Researcher: The target is the bacterial small ribosomal subunit protein bS6: MKDFYYETMYILRADLTEEQVEQAIAKYQTLLTEAGAEVQDTQHRGKRRLAYLINKQREGIYVQINYTGDGSQIAPLERALRLSEEVLRFLTVKQEVRPPAPVAVEA

The starting binder is a nanobody: QLQLVESGGGLVQAGGSLRLSCTASGSSYEIGWFRQGPGKEREFVAVIETTSGSTYYVDSVKGRFTISRDNAKNTLYLQMNSLKSEDTAVYYCAARLTLLSPFDYWGKGTRVTVSS

A model of the two together, with the target as the first chain:
Amino acid sequence: MKDFYYETMYILRADLTEEQVEQAIAKYQTLLTEAGAEVQDTQHRGKRRLAYLINKQREGIYVQINYTGDGSQIAPLERALRLSEEVLRFLTVKQEVRPPAPVAVEA
Amino acid sequence: QLQLVESGGGLVQAGGSLRLSCTASGSSYEIGWFRQGPGKEREFVAVIETTSGSTYYVDSVKGRFTISRDNAKNTLYLQMNSLKSEDTAVYYCAARLTLLSPFDYWGKGTRVTVSS
């Protein structure tokens, strides 16, 4: 059995509240873990200008999730992202190199 | 380095059609077309996601322009129908490697002139 490193970036509508963003993050983390993936990290990358308008939106909230799995987790995750009204775009990348170190804030 | 080469520009009468081509030297996440008309800023025209095949267009070209890709030739096309004088521009092929990155790879452009 061989696990691979995956990174999924998804873009949420910019008009979501912080609570709605947290609920979306939790939803996709739970979906991955229920499919047997191990979530390594989730990063709220903030609101950013889109490279072009999507559904008349000029901005989106970027979220990155890094996880490991055997690949069976990708289809259900991407189906959920595709069907979600809050998700503008998403991209999953399979990586075989070691995961990047998380950004840490020192006290 | 990803290299993009456009071709197919020219002079065409209003109401006419033209097909632009762009050959790419490598892979990308999205590839598409931007244009810059006389005295205007460069604007988005159309893109295609290379894996899913999903397409996106600026409203002013919907129903008239069709973006497509030949994966075997790594070639992008823009079929432009019902051309209008406001479509006159230099058309650029552009690509980005990830959803997070800007469009960093650009061709030199091909000129399209629509005469009335």

Both are numbered sequentially, without an antibody numbering scheme. Where do they meet?

Modeller: On a patch of target strands bearing M9, I11, R48, Y62 and R89 to L91, and on the loop around A51 and Y52. The binder's L99 and L100, in CDR3, lie on the strands. Its E30, F44, V47, Y56 and F103 gather around target Y52, while its E30 and E49 form salt bridges with target R89. Every structure and effect on binding here is computed from a model's assessment of the predicted interface, not measured.

Researcher: What happens with Y29F and L99I together?

Modeller: The mutant ranks worse, so the starting design remains the incumbent. Binder Y29, in CDR1, hydrogen-bonds to target R89 and touches L91, while binder L99 covers target M9, I11 and R89 to L91. One change removes a hydroxyl and the other moves a branch toward the backbone. The mutant has no reliable placement, and their effects cannot be separated.

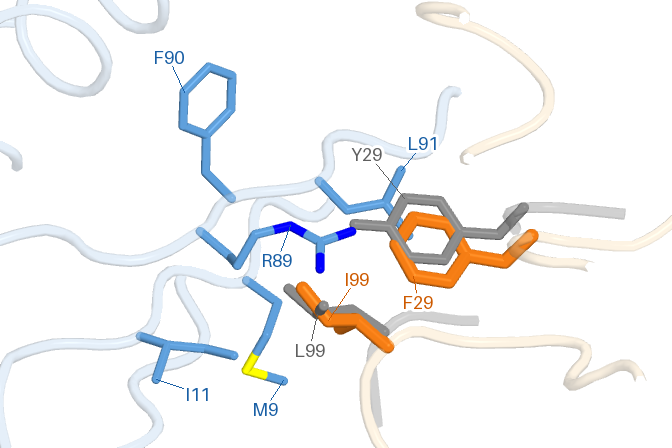
L99I and Y29F near target M9, I11, R89, F90 and L91, with old side chains gray, new ones orange and target residues blue. These views use one predicted model apiece and draw its polar contacts as dashes; the text goes by what most predictions agree on, which may be fewer bonds.

Researcher: And Y56Q?

Modeller: It ranks about the same and is not kept. At the edge of CDR2, the tyrosine rests against target Y52 and R89. Glutamine retains only the Y52 contact, which suggests the ring is dispensable in this design.

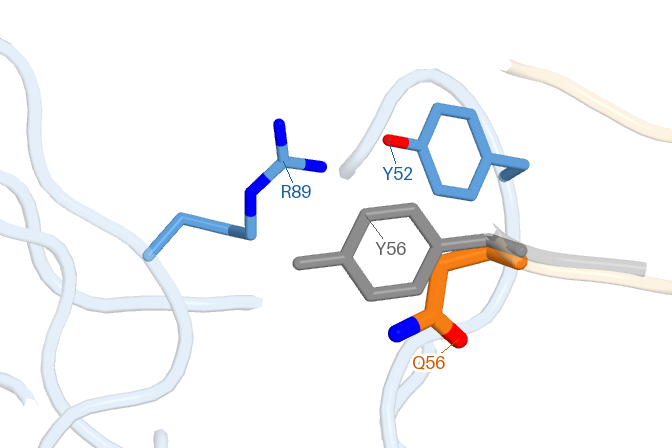
Y56Q beside target Y52 and R89.

Researcher: What does R96E do?

Modeller: It is predicted to bind far worse. Binder R96, at the start of CDR3, sits near the positive target R89, so reversing its charge might seem attractive. Yet the model can no longer dock the nanobody with confidence. Charge pairing alone does not explain this result.

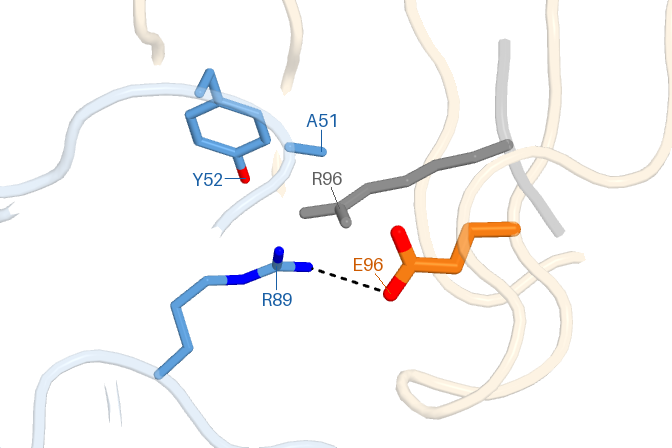
R96E with target A51, Y52 and R89.

Researcher: How about combining E49D, Y56W and L100V?

Modeller: That ranks far worse. In the incumbent, binder E49 pairs with target R89, binder Y56 touches target Y52 and R89, and binder L100 meets target M9, R48 and Y62. The changes shorten two side chains and enlarge a ring. No dependable pose emerges, and no single change can be blamed.

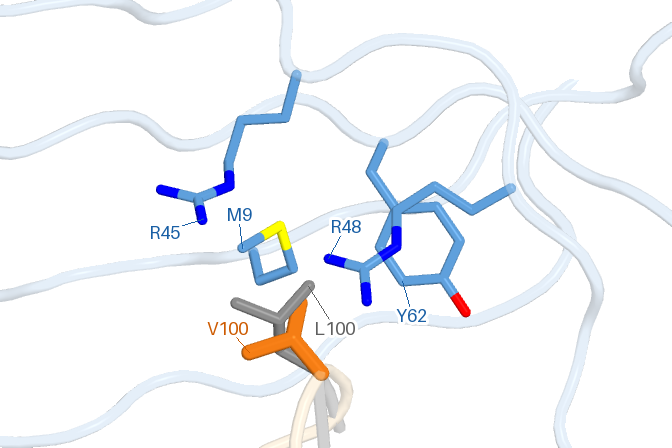
L100V among target M9, R45, R48 and Y62.

Researcher: What about I31M?

Modeller: By the model, it is less likely to bind, and the incumbent stands. Neither side chain makes a consistent target contact from this position at the end of CDR1, so the contacts offer no explanation.

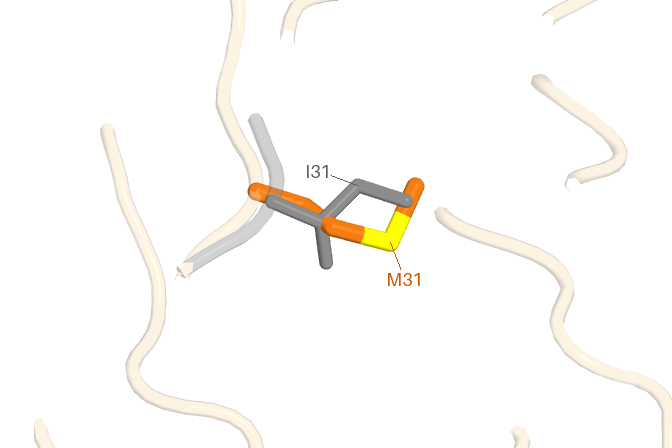
I31M, with no target residue near enough to be drawn.

Researcher: And I31M together with L99F?

Modeller: This pair is predicted to bind better and becomes the incumbent. Binder F99 keeps the leucine's partners and also reaches target Y62, plausibly because a broad ring covers this largely hydrophobic patch more fully. Binder R96 now rests on target A51, away from R89, although binder Y29 and E30 lose their polar links to that arginine. Since I31M alone ranks worse, L99F is the likely source of the gain.

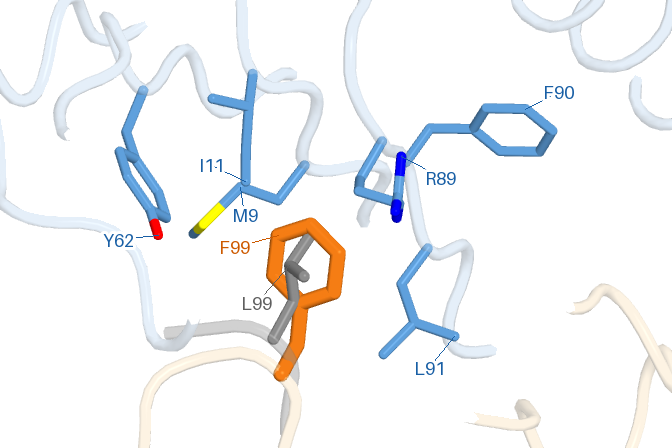
L99F against target M9, I11, Y62, R89, F90 and L91.

Researcher: How does F103D fare?

Modeller: It ranks far worse. Binder F103, late in CDR3, lies against target A51 and Y52, and with aspartate the complex becomes uncertain. A small, charged group is probably a poor substitute for a ring covering those nonpolar surfaces.

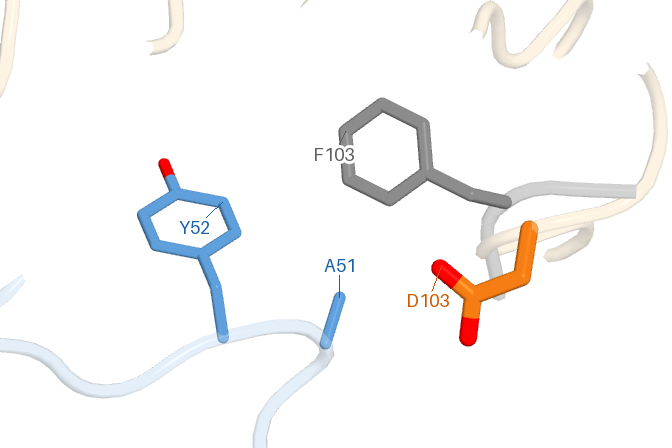
F103D laid onto the earlier design's pose, beside target A51 and Y52.

Researcher: What is the call on Y56E?

Modeller: The mutant is predicted to bind worse. In this incumbent, the tyrosine leans on target R89, whereas glutamate touches target Y52 instead. It forms no salt bridge with R89, so it may bring a charge into the interface without a compensating partner.

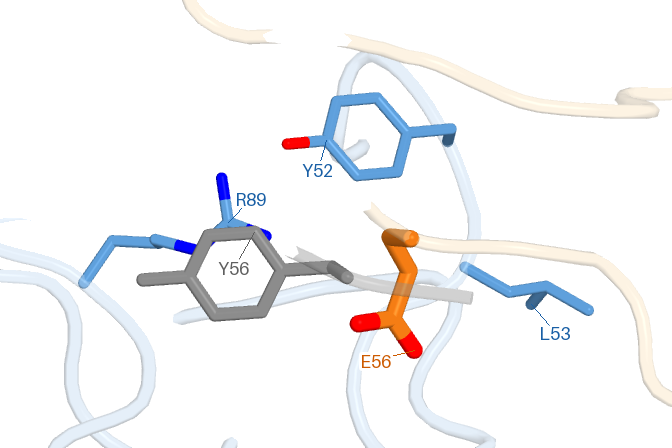
Y56E near target Y52, L53 and R89.

Researcher: And S54R?

Modeller: It ranks better and is carried forward. The serine, in CDR2, has no lasting contact with the target. Arginine reaches target F90, lying against it and hydrogen-bonding to its backbone. Its length and donor groups seem to bridge a gap that serine cannot.

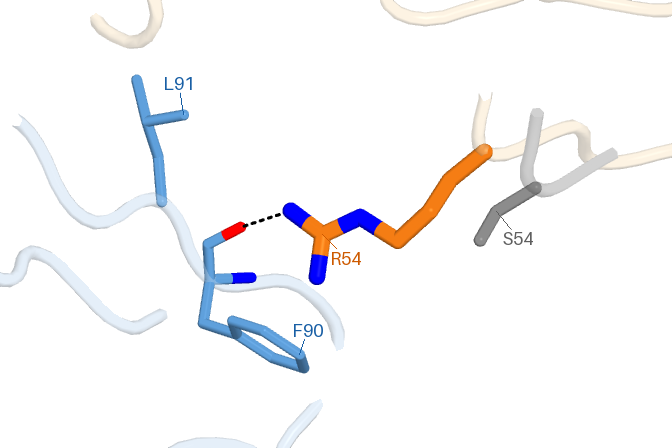
S54R beside target F90 and L91.

Researcher: What comes of Y29D?

Modeller: The model makes it far less likely to bind. The tyrosine rests on target L91, which aspartate only grazes. Binder R96 also loses target A51, and binder F99 loses target Y62. Salt bridges return at binder E30 and E49 without rescuing the mutant, so the ring may help seat the wider interface.

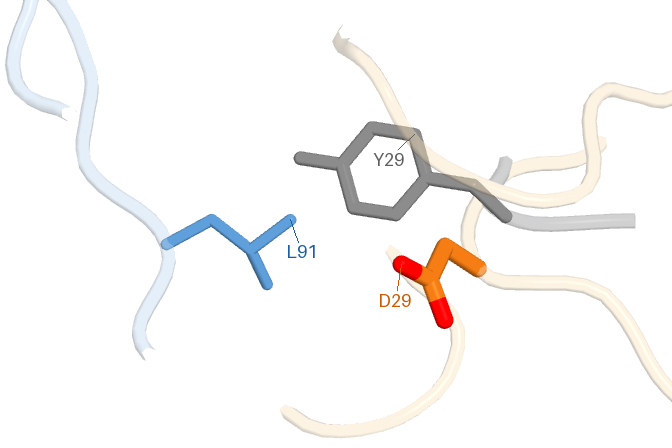
Y29D next to target L91.

Researcher: What about L100I?

Modeller: Its rank is essentially unchanged, so leucine stays. Both isomers touch target M9 and Y62, consistent with their similar size and hydrophobicity. Binder E30 regains contact with target Y52, to no clear advantage.

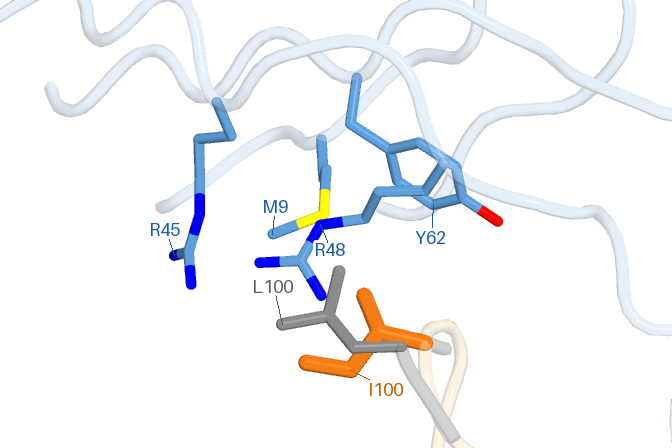
L100I with target M9, R45, R48 and Y62.

Researcher: Suppose R54T and F99I come together?

Modeller: Predicted binding is far worse. Threonine gives up the arginine's hold on target F90, and isoleucine keeps target M9, I11, F90 and L91 but misses Y62 and R89. Contacts gained at binder E30, E49 and Y56 do not compensate. Both changes sacrifice reach, though their shares of the loss are unknown.

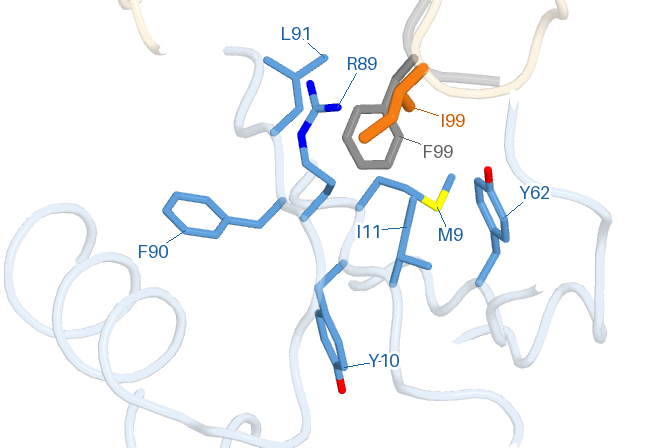
F99I among target M9, Y10, I11, Y62, R89, F90 and L91.

Researcher: What does Y56Q do in the present incumbent?

Modeller: Here it is more likely to bind, by the model, and it is kept. Where tyrosine simply leans on target R89, glutamine hydrogen-bonds to it and to the backbone of target L53, while touching Y52. An amide suits this because it both donates and accepts hydrogen bonds. Binder R54 also gains a hydrogen bond to target Y52, despite approaching the like charge of R89. The same change is neutral in the starting design, so its value appears to depend on the intervening changes, perhaps S54R.

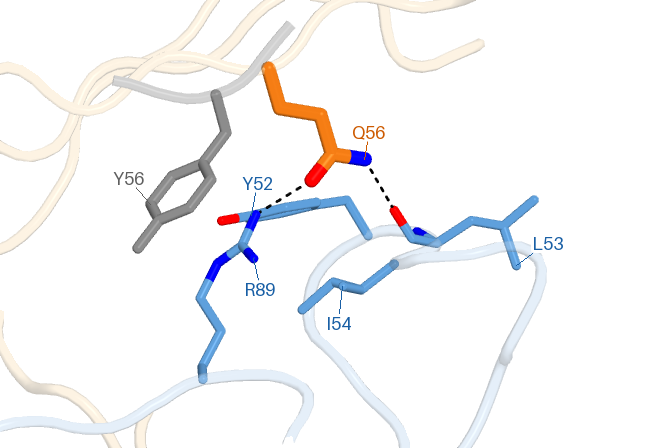
Y56Q with target Y52, L53, I54 and R89.

Researcher: And Q56M?

Modeller: That ranks far worse. Methionine touches target Y52 and I54 but makes neither of the amide's hydrogen bonds, and binder R54 loses its bond to target Y52 and its packing against R89. Binder E30 and E49 recover salt bridges, yet the polar network around glutamine seems to matter more.

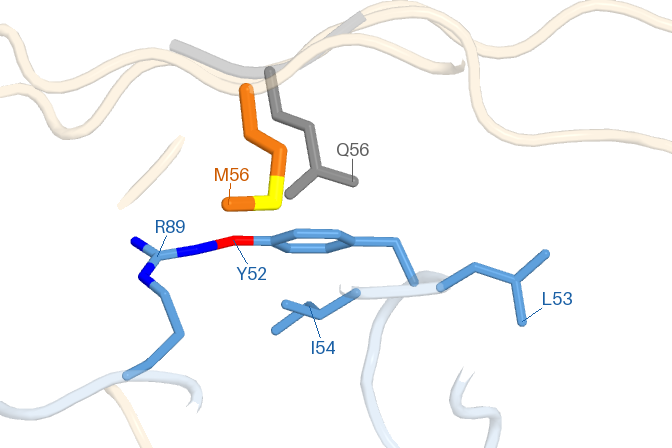
Q56M near target Y52, L53, I54 and R89.

Researcher: How do S28A, L100I and D104N fare as a set?

Modeller: The mutant is predicted to bind better, and all three enter the incumbent. Binder I100 keeps target M9 and Y62 and adds R45 and R48, whose long side chains offer packing surface. Binder positions 28 and 104 have no stable target contact before or after. L100I alone is neutral in an earlier design, so the gain cannot be assigned to it.

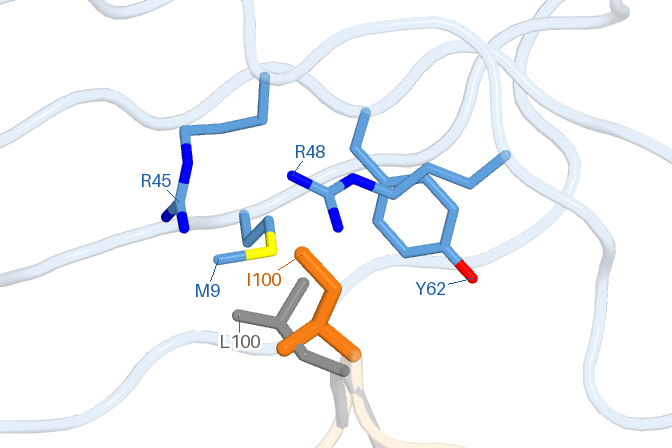
L100I against target M9, R45, R48 and Y62.

Researcher: What happens with E30D?

Modeller: It ranks far worse. Binder E30 lies against target Y52 and hydrogen-bonds to it, while the aspartate mutant has no trustworthy pose. The charge is the same but the side chain is one carbon shorter, which points to reach as the requirement.

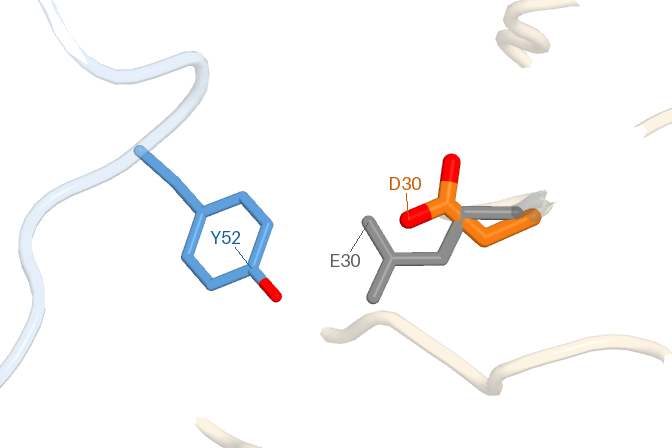
E30D laid onto the earlier design's pose, beside target Y52.

Researcher: And Q56G, R96L and F99W together?

Modeller: They leave the nanobody far less likely to bind, by the model. Glycine removes the amide that bonds to target L53 and R89, leucine replaces the arginine resting on target A51, and tryptophan puts a larger ring at the position facing target M9 and I11. The model settles on no firm arrangement, and any of these could contribute.

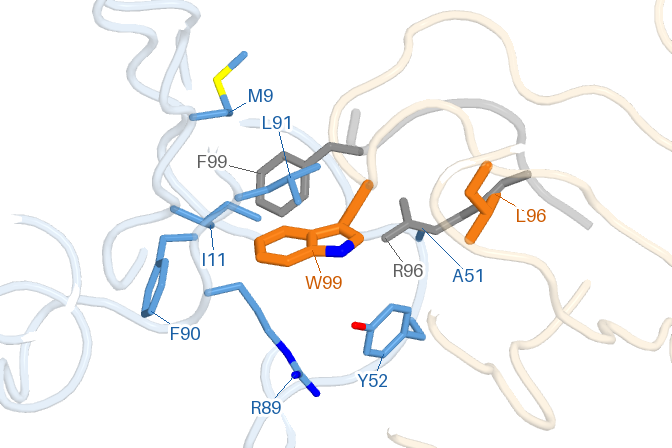
F99W and R96L near target M9, I11, A51, Y52, R89, F90 and L91.

Researcher: What about Y29E?

Modeller: It is predicted to bind far worse, and the incumbent holds. The ring that rests on target L91 is gone, and the docking becomes unreliable. As with aspartate, an acid seems ill suited to facing that leucine, even with extra length.

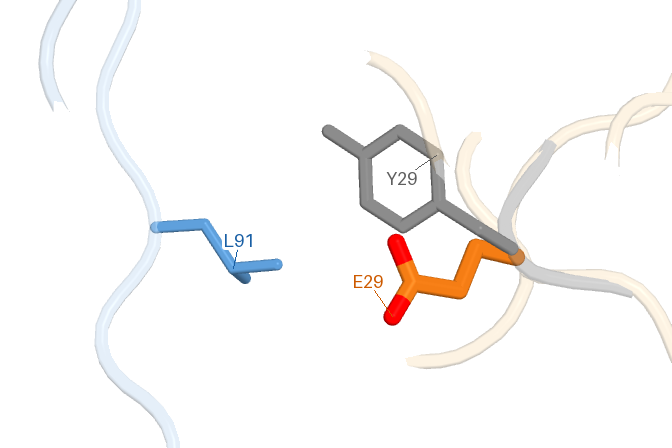
Y29E laid onto the earlier design's pose, next to target L91.

Researcher: Which design is best overall?

Modeller: The one carrying S28A, I31M, S54R, Y56Q, L99F, L100I and D104N. It ranks far better than the start, and its interface is confidently predicted. Its sequence is: QLQLVESGGGLVQAGGSLRLSCTASGSAYEMGWFRQGPGKEREFVAVIETTSGRTQYVDSVKGRFTISRDNAKNTLYLQMNSLKSEDTAVYYCAARLTFISPFNYWGKGTRVTVSS

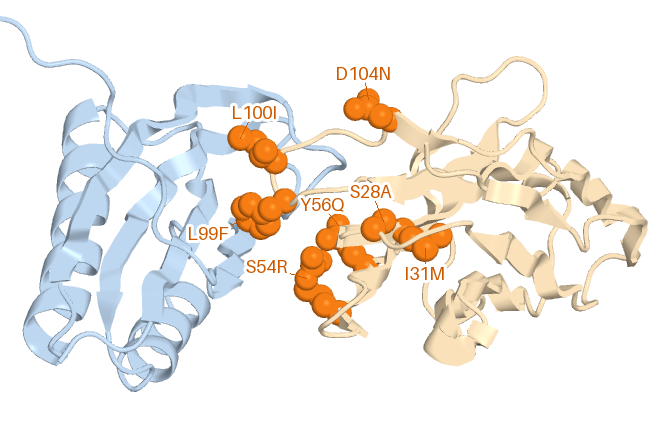
The whole final complex, with the target pale blue, the binder pale orange and side chains that differ from the start as orange spheres.

Researcher: So what does this target want from a binder?

Modeller: On the strands, the predictions favor hydrophobic cover: phenylalanine at binder 99 over target M9, I11, Y62 and R89 to L91, isoleucine or leucine at binder 100, and tyrosine at binder 29 against target L91. On the loop, they favor binder F44, V47 and F103 around target Y52, with binder R96 retained beside target A51.

They also favor polar side chains with enough reach: binder E30 and R54 hydrogen-bonding to target Y52 and, in that setting, binder Q56 linking target R89 to the L53 backbone.

They disfavor acids at binder 29, 56, 96 and 103, a shorter acid at 30, and methionine in place of the amide at 56. Nor do they reward salt bridges to target R89 that come at the expense of packing and hydrogen bonds.